Scientist: The target is transcription factor Pcc1, or possibly one domain of it: MKLSLDIPVAEIRNLNQIIDLEMKDVVGRSRMDISNDEENYHINIESPDMASFKAAVSSITRWLIIIKRIEEVN

The starting antibody Fv, numbered sequentially along each chain, is: VH: QVQLQQSGAELVRPGTSVKMSCKAAGYTNTGITLGWIKQRPGHGLEWIGDIDIRRGKANYNEKFKVKATLTADTSSVTAYMQLSSLTSEDSAIYYCTRYLVFGHDYWGQGTLVTVSA VL: DIVMTQSPSSLAMSVGQKVTLSCKSSQSLEIPDFDLHLLAWYQQKPGQSPKMLVYFASKRASGVPDRFIGSGSGTDFTLTISSVQAEDLADYFCQQVLKSPYTFGAGTKLELK

The predicted pose of the binder on its target:
């Protein structure tokens, strides 16, 4: 199972570092790569099965929502 | 692993300006936000502001908005802070930090500024 | 500005004792709709830079010993050191990172008897 996400860098600061800190345990049997260029974060998820894929996608989605909520109250 | 390397100690006179630097060594991604924190004996820790290295966009504590000017050099992944119109109240250790939305997880060694007549 | 109040200002302890440090904020540090609090704890040993111990009030930073336990919610937070070691002699600061300017408590100095 593969997923590619592009997220504008203008939307979220320091996403790479947050993912490195918070998602090590959640990645499990999934492979997750994050990089960025001048405009976007590029997130790639590769999972051996649907259960691992669902867990990885759910975790990154939750972090994106949390970070956006922090920016709303800041 | 990121190491924050700050410029050396400064001995300066009142009314002058000083500019210090913080380089994120060993970091390959310019998507980093570097912050500055003042520590003076008896006054604890004060957040001055931070700067998005890629964009050069700074956010300031209103208390420091006139005193401090934050700039960045993206190619060297280096943040700069200039302090203007120095007084004895500006004598402190100034720490460079990496800002994440939940805290400051890396700290430089600090730059000691001494303002003396 | 959110005011952070730490207590006690200083504390003397023997190795092996349990220590509890208090940090109170003038407003809730809870992220709306999430059970997460934007409160961090830092340790500063004499002559050294601060080091992050805890973030989100209760999550230990990488490499931080299990004896450091952050807890609390809303406006009331604690850092507990379950069995103090000689190397824990330091100043301890809390910081809110919910709303700019990101403010610190005045610190607690931990000394050995």
């Amino acid at each position: 199972m593969k997923l590619s996400l592009d997220i504008p860098v203008a939307e979220i600061r320091n996403l790479n570092q947050i993912i490195d800190l918070e998602m090590k345990d959640v990645v499990g049997r999934s492979r997750m790569d994050i990089s960025n260029d001048e405009e976007n974060y590029h997130i790639n998820i590769e999972s051996p099965d649907m259960a691992s894929f669902k867990a990885a996608v759910s975790s990154i989605t939750r972090w994106l929502i949390i970070i956006k909520r922090i920016e709303e109250v800041n | 692993q990121v190491q924050l390397q700050q410029s050396g100690a400064e001995l300066v006179r009142p009314g002058t300006s000083v500019k210090m630097s913080c380089k994120a060594a060993g970091y390959t991604n310019t998507g980093i936000t570097l912050g500055w924190i003042k520590q003076r004996p008896g006054h604890g820790l004060e957040w001055i502001g931070d700067i998005d290295i890629r964009r050069g966009k700074a956010n300031y504590n209103e208390k420091f908005k006139v005193k401090a000017t934050l700039t960045a050099d993206t190619s060297s992944v280096t943040a700069y802070m200039q302090l203007s119109s120095l007084t004895s109240e500006d004598s402190a250790i100034y720490y460079c930090t990496r800002y994440l939305v939940f805290g400051h997880d890396y700290w430089g060694q600090g730059t000691l500024v001494t303002v003396s007549a | 500005d959110i005011v952070m109040t730490q207590s006690p200002s200083s504390l003397a302890m023997s190795v092996g004792q349990k220590v509890t440090l208090s940090c109170k904020s003038s407003q809730s540090l809870e992220i709306p709709d999430f059970d997460l609090h934007l409160l961090a704890w830092y340790q500063q040993k004499p002559g050294q830079s601060p080091k992050m111990l805890v973030y989100f009030a209760s999550k230990r930073a990488s490499g931080v010993p299990d004896r450091f336990i952050g807890s609390g919610s809303g406006t009331d937070f604690t850092l507990t050191i379950s069995s103090v070691q000689a190397e824990d002699l330091a100043d301890y600061f809390c910081q809110q990172v919910l709303k700019s300017p990101y403010t610190f408590g005045a610190g607690t100095k931990l000394e050995l008897k």

Colleague: All structures and binding effects here are predictions and may be mistaken.

Scientist: What do heavy D105S and light Y102I do?

Colleague: They are predicted to be harmful. Originally, light Y102 lies against the target's N74 and hydrogen-bonds to it, while heavy D105 only grazes the target's L21. Isoleucine cannot make that bond, but the mutant's placement is too uncertain to support an explanation. We keep the starting design.

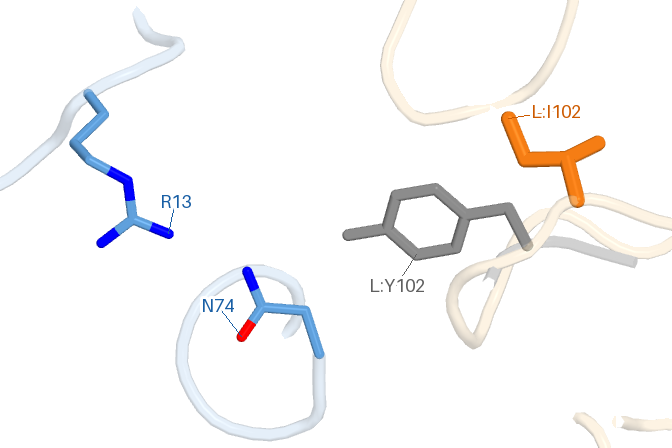
Light Y102I near target R13 and N74, with the old side chain gray, the new one orange and target residues blue. The close-ups each come from a single predicted structure, whose polar contacts are dashed; the description keeps to bonds found in a majority of the models.

Scientist: And those two together with heavy I32F?

Colleague: This is predicted to destabilize the complex, so the start remains the running best. Heavy F32 stays peripheral, and neither heavy S105 nor light I102 keeps steady contact. Hydrogen bonds to the target's N74, Q17 and N14 disappear, suggesting a weaker polar network.

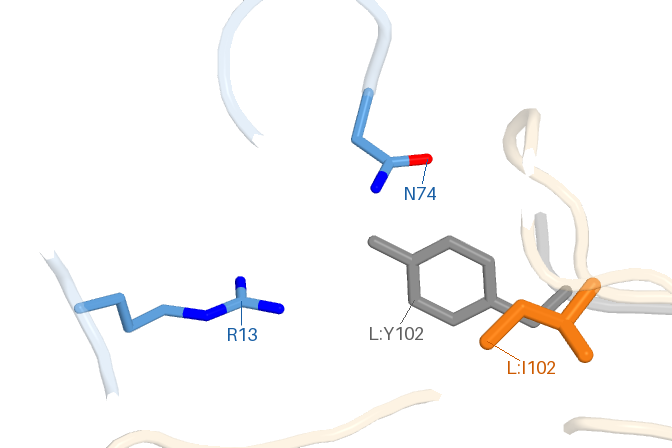
Light Y102I beside target R13 and N74.

Scientist: What about heavy R55A, heavy R98E and light P32S?

Colleague: The trio is predicted to be harmful and is dropped. Heavy A55 loses arginine's hold on the target's V9 and A10. Light S32 retains the backbone bond to target R69, but lacks proline's close fit against R69 and V73. Heavy E98 gains a hydrogen bond to target Q17 while heavy Y27 loses one, so the losses seem to dominate.

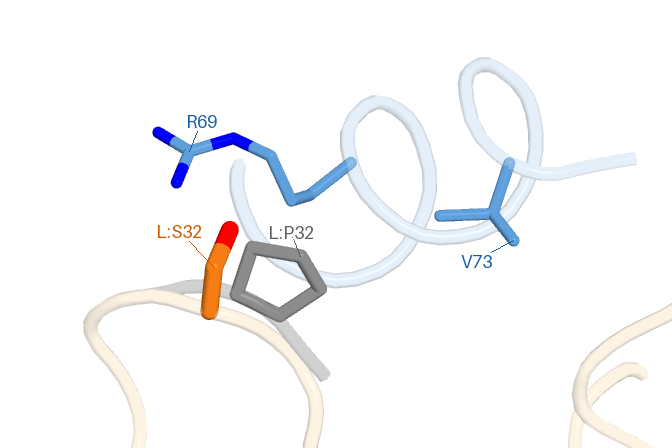
Light P32S with target R69 and V73.

Scientist: How do heavy G31V and light Y102H fare?

Colleague: They are predicted to stabilize the complex and give a new running best. Heavy V31 keeps the backbone bond to target Q17 and adds a side chain against target N36 and Y41, plausibly filling space glycine left empty. Light H102 preserves the hydrogen bond to target N74. New bonds also join heavy R54 to the target's E38 backbone and the light V97 backbone to N74. Neither mutation can take the credit alone.

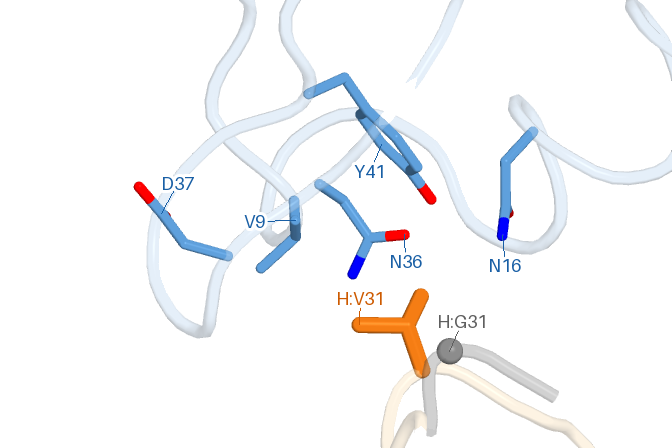
Heavy G31V among target V9, N36 and Y41.

Scientist: What happens with heavy R55Q and heavy F102Y?

Colleague: They are predicted to be harmless, with no gain to carry forward. Heavy Y102 rests on the target's I18 and L21 just as phenylalanine does. Heavy Q55 gives up a hydrogen bond to the target's A10 backbone, while heavy T33 gains one to target N14, possibly an even trade.

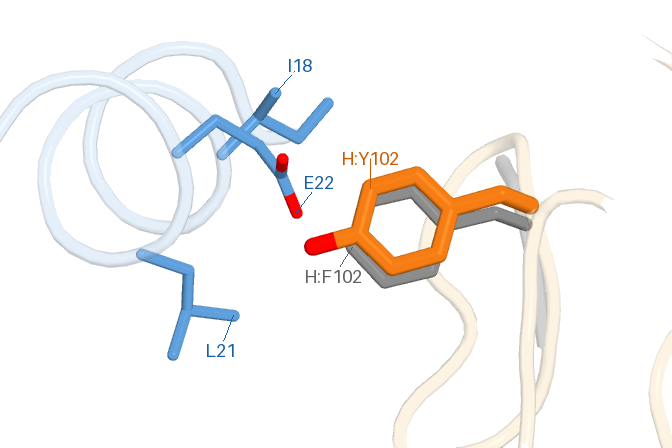
Heavy F102Y next to target I18, L21 and E22.

Scientist: And light I31L with light K59R?

Colleague: The predicted effect is neutral, and the running best stands. Both mutations conserve the chemistry. Light L31 still covers target R69 and I70, and light R59 keeps the salt bridge to target E22 while also reaching W63.

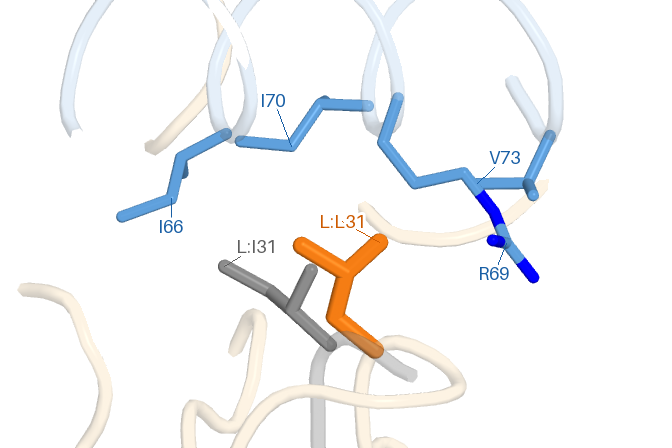
Light I31L with target I66, R69 and I70.

Scientist: What comes of heavy R54H and heavy V101G?

Colleague: They are predicted to be harmless, but are not kept. Heavy H54 loses arginine's contacts with target E38, and heavy G101 largely lets go of target I70. Gains elsewhere, including heavy V31 meeting target V9, may compensate.

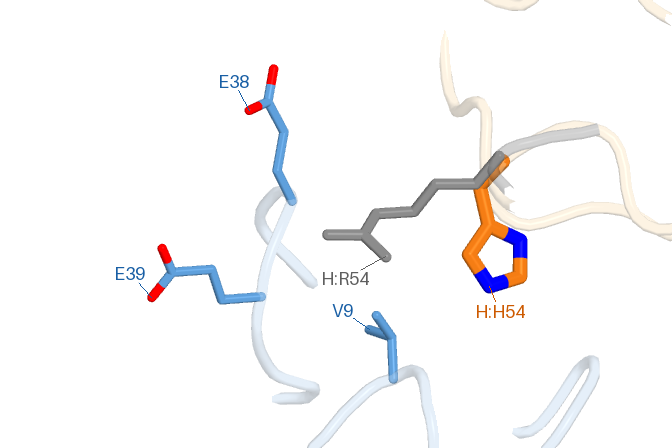
Heavy R54H near target V9, E38 and E39.

Scientist: How about heavy D50W and heavy R55I?

Colleague: Stability is predicted to stay about the same, as does the running best. Heavy D50 forms a salt bridge with target R13, and tryptophan lies against that arginine instead. An aromatic ring can interact well with a positive charge, which may replace the bridge. Heavy I55 loses touch with target A10.

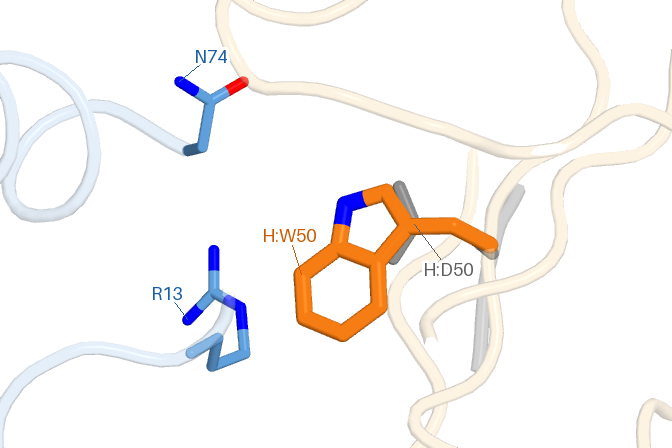
Heavy D50W beside target R13 and N74.

Scientist: What do heavy V101N and light S100R do?

Colleague: This pair is predicted to be helpful and becomes part of the running best. Heavy N101 keeps valine's contact with target I70, reaches I18 and hydrogen-bonds to N14, so an amide seems to suit this boundary between polar and hydrophobic surface. Where serine only brushes target N74, light R100 leans on it and bonds to it through the backbone, although light V97 loses its own bond there. The arginine also nears the target's like-charged R13, a possible cost.

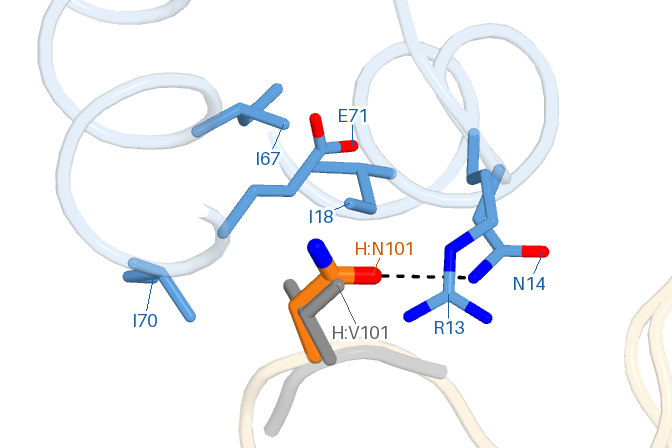
Heavy V101N among target N14, I18 and I70.

Scientist: And heavy D52F with light K59R and light A61L?

Colleague: Together they are predicted to be harmless, and none is adopted here. Heavy F52 settles against target V9 and R13, where aspartate makes little contact. Light L61 reaches target L21, and light R59 maintains the E22 salt bridge. The loss of heavy Y99's backbone bond to target N14 may offset the added contact.

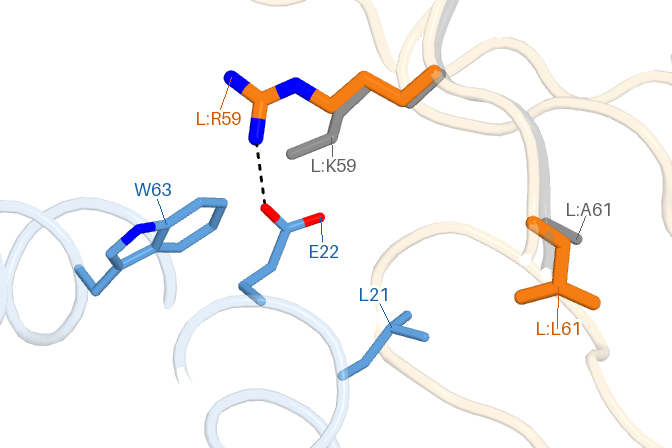
Light K59R and A61L with target L21, E22 and W63.

Scientist: What about heavy D50S and light V97Y?

Colleague: They are predicted to destabilize the complex severely and are discarded. The direct changes explain little: heavy D50 only skims target R13 in the running best, serine makes no steady contact, and light 97 stays marginal to target N74. However, heavy T33 and N101 both lose hydrogen bonds to target N14, and heavy L100 leaves Q17, suggesting that neighbouring loops are disturbed.

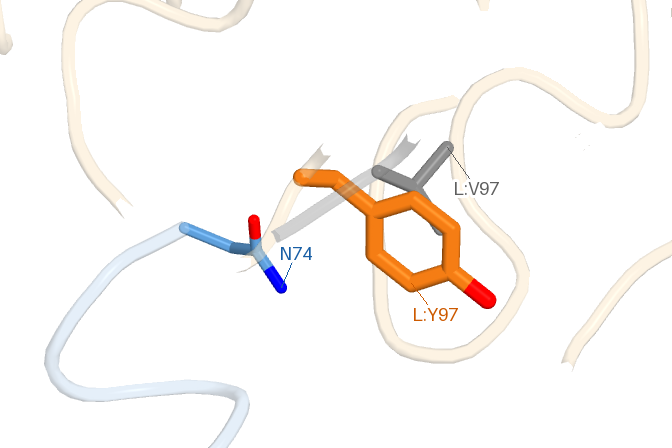
Light V97Y near target N74.

Scientist: How do heavy R54L and heavy F102I fare?

Colleague: No real change is predicted, so the running best holds. Heavy L54 still touches target E38 but loses V9 and the bond to E38's backbone, while heavy T30 gains a hydrogen bond to E38. Heavy I102 keeps target L21 but not I18, so an aromatic ring appears dispensable there.

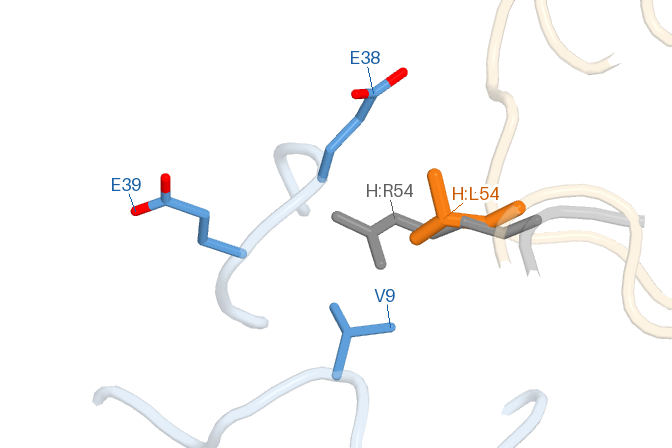
Heavy R54L with target V9, E38 and E39.

Scientist: And heavy D52E with light F34M?

Colleague: These are predicted to be harmless and are left aside. The longer heavy E52 reaches target R13 to form a salt bridge. Light F34 spans the target's helical R62, I65 and I66, whereas methionine retains only I66. The gain and loss may cancel.

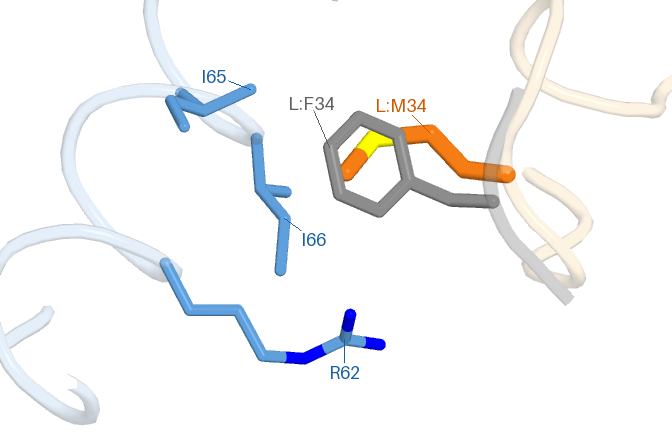
Light F34M against target R62, I65 and I66.

Scientist: What happens with heavy D52F, heavy R54V and light K59R?

Colleague: The combination is predicted to stabilize the complex, making it the running best. Heavy F52 again covers target V9 and R13, and light R59 keeps the bridge to target E22. Heavy V54 rests against target E38, heavy T30 hydrogen-bonds to it, and heavy Y99 gains contact with R13. The earlier neutral design had light A61L instead of heavy R54V and lost a bond to target N14 that survives here. The phenylalanine may therefore pay off only in suitable surroundings.

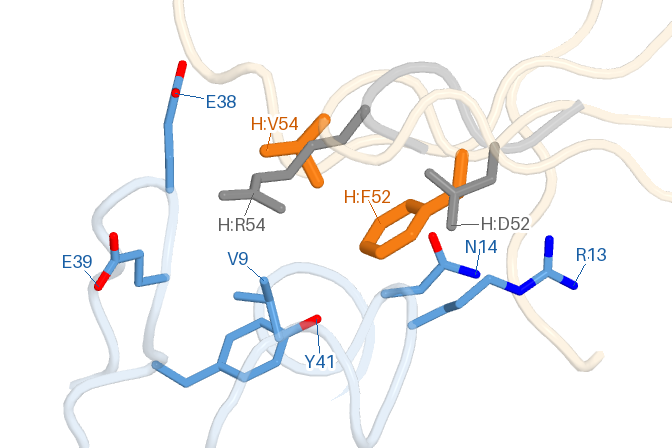
Heavy R54V and D52F with target V9, R13 and E38.

Scientist: What do heavy D50L and light I31M do?

Colleague: They are predicted to be very harmful and are not retained. Heavy L50 loses the salt bridge to target R13, and heavy F52 and Y99 slip off target V9 and R13 respectively. Light M31 adds target I66 to its contacts, but light P32 loses its backbone bond to target R69. New hydrogen bonds elsewhere apparently cannot compensate. Unlike tryptophan, neither leucine nor serine at heavy 50 engages R13, which may matter, though each comes with another mutation.

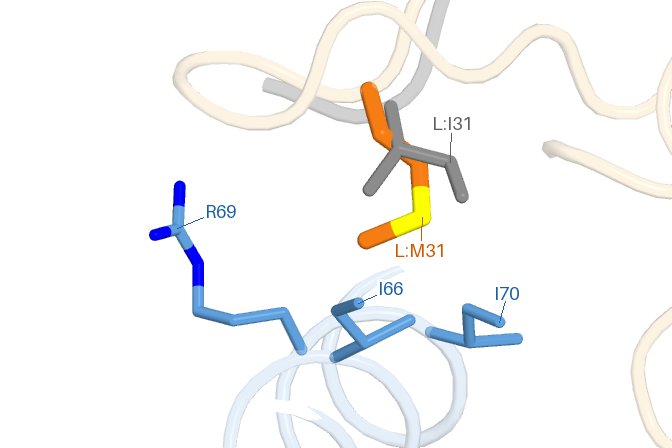
Light I31M beside target I66, R69 and I70.

Scientist: And heavy F52P with light Y55I?

Colleague: A large destabilization is predicted, leaving the running best unchanged. Heavy P52 still meets target R13 but loses V9. Light Y55, a framework residue, covers target L21 and E22 and hydrogen-bonds to E22, whereas isoleucine has no hydroxyl and scarcely reaches. Heavy D50's salt bridge and heavy Y99's bond to target N14 also vanish, perhaps because proline reshapes its loop.

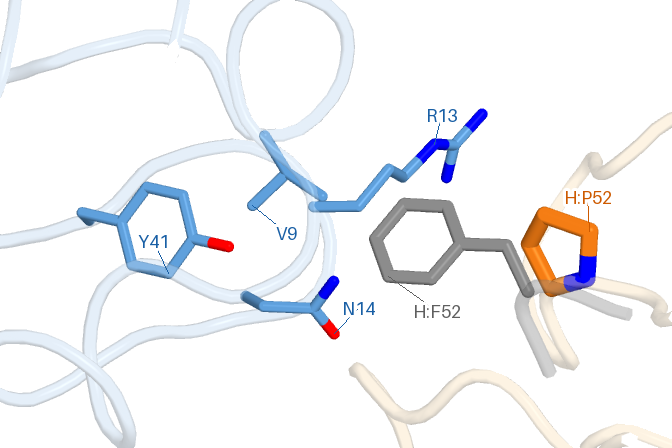
Heavy F52P near target V9, R13 and N14.

Scientist: Which design is best overall?

Colleague: The one with heavy G31V, D52F, R54V and V101N plus light K59R, S100R and Y102H. It is predicted to be far more stable in complex than the start, with a confidently modelled interface: VH: QVQLQQSGAELVRPGTSVKMSCKAAGYTNTVITLGWIKQRPGHGLEWIGDIFIVRGKANYNEKFKVKATLTADTSSVTAYMQLSSLTSEDSAIYYCTRYLNFGHDYWGQGTLVTVSA VL: DIVMTQSPSSLAMSVGQKVTLSCKSSQSLEIPDFDLHLLAWYQQKPGQSPKMLVYFASRRASGVPDRFIGSGSGTDFTLTISSVQAEDLADYFCQQVLKRPHTFGAGTKLELK

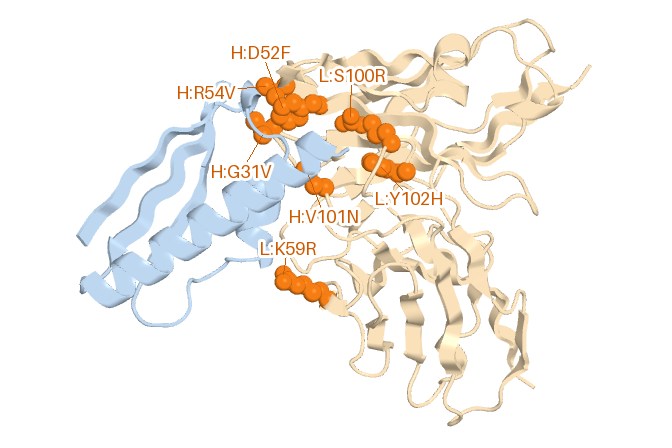
The final complex, with the target pale blue, the binder pale orange and side chains that differ from the start as orange spheres.

Scientist: So what does this target want from a binder?

Colleague: The predictions favor hydrophobic cover around a preserved polar network. Valine at heavy 31 and phenylalanine at heavy 52 cover the target's V9 region. Heavy 50 suits a residue that engages target R13, either aspartate or apparently tryptophan. Heavy T33, Y99 and N101 supply hydrogen bonds to target N14, and heavy 102 offers a sizeable hydrophobic group to target L21.

On the light chain, they favor hydrophobic residues at 31, 32 and 34 along the target helix bearing I66, R69 and I70. Tyrosine at 55 and a positive charge at 59 serve target E22, while a hydrogen-bonding ring at 102 and arginine at 100 meet target N74.

They disfavor designs with serine or leucine at heavy 50, proline at heavy 52, tyrosine at light 97, or isoleucine at light 55 or 102. Every mutation comes in a combination, so each individual preference remains an inference.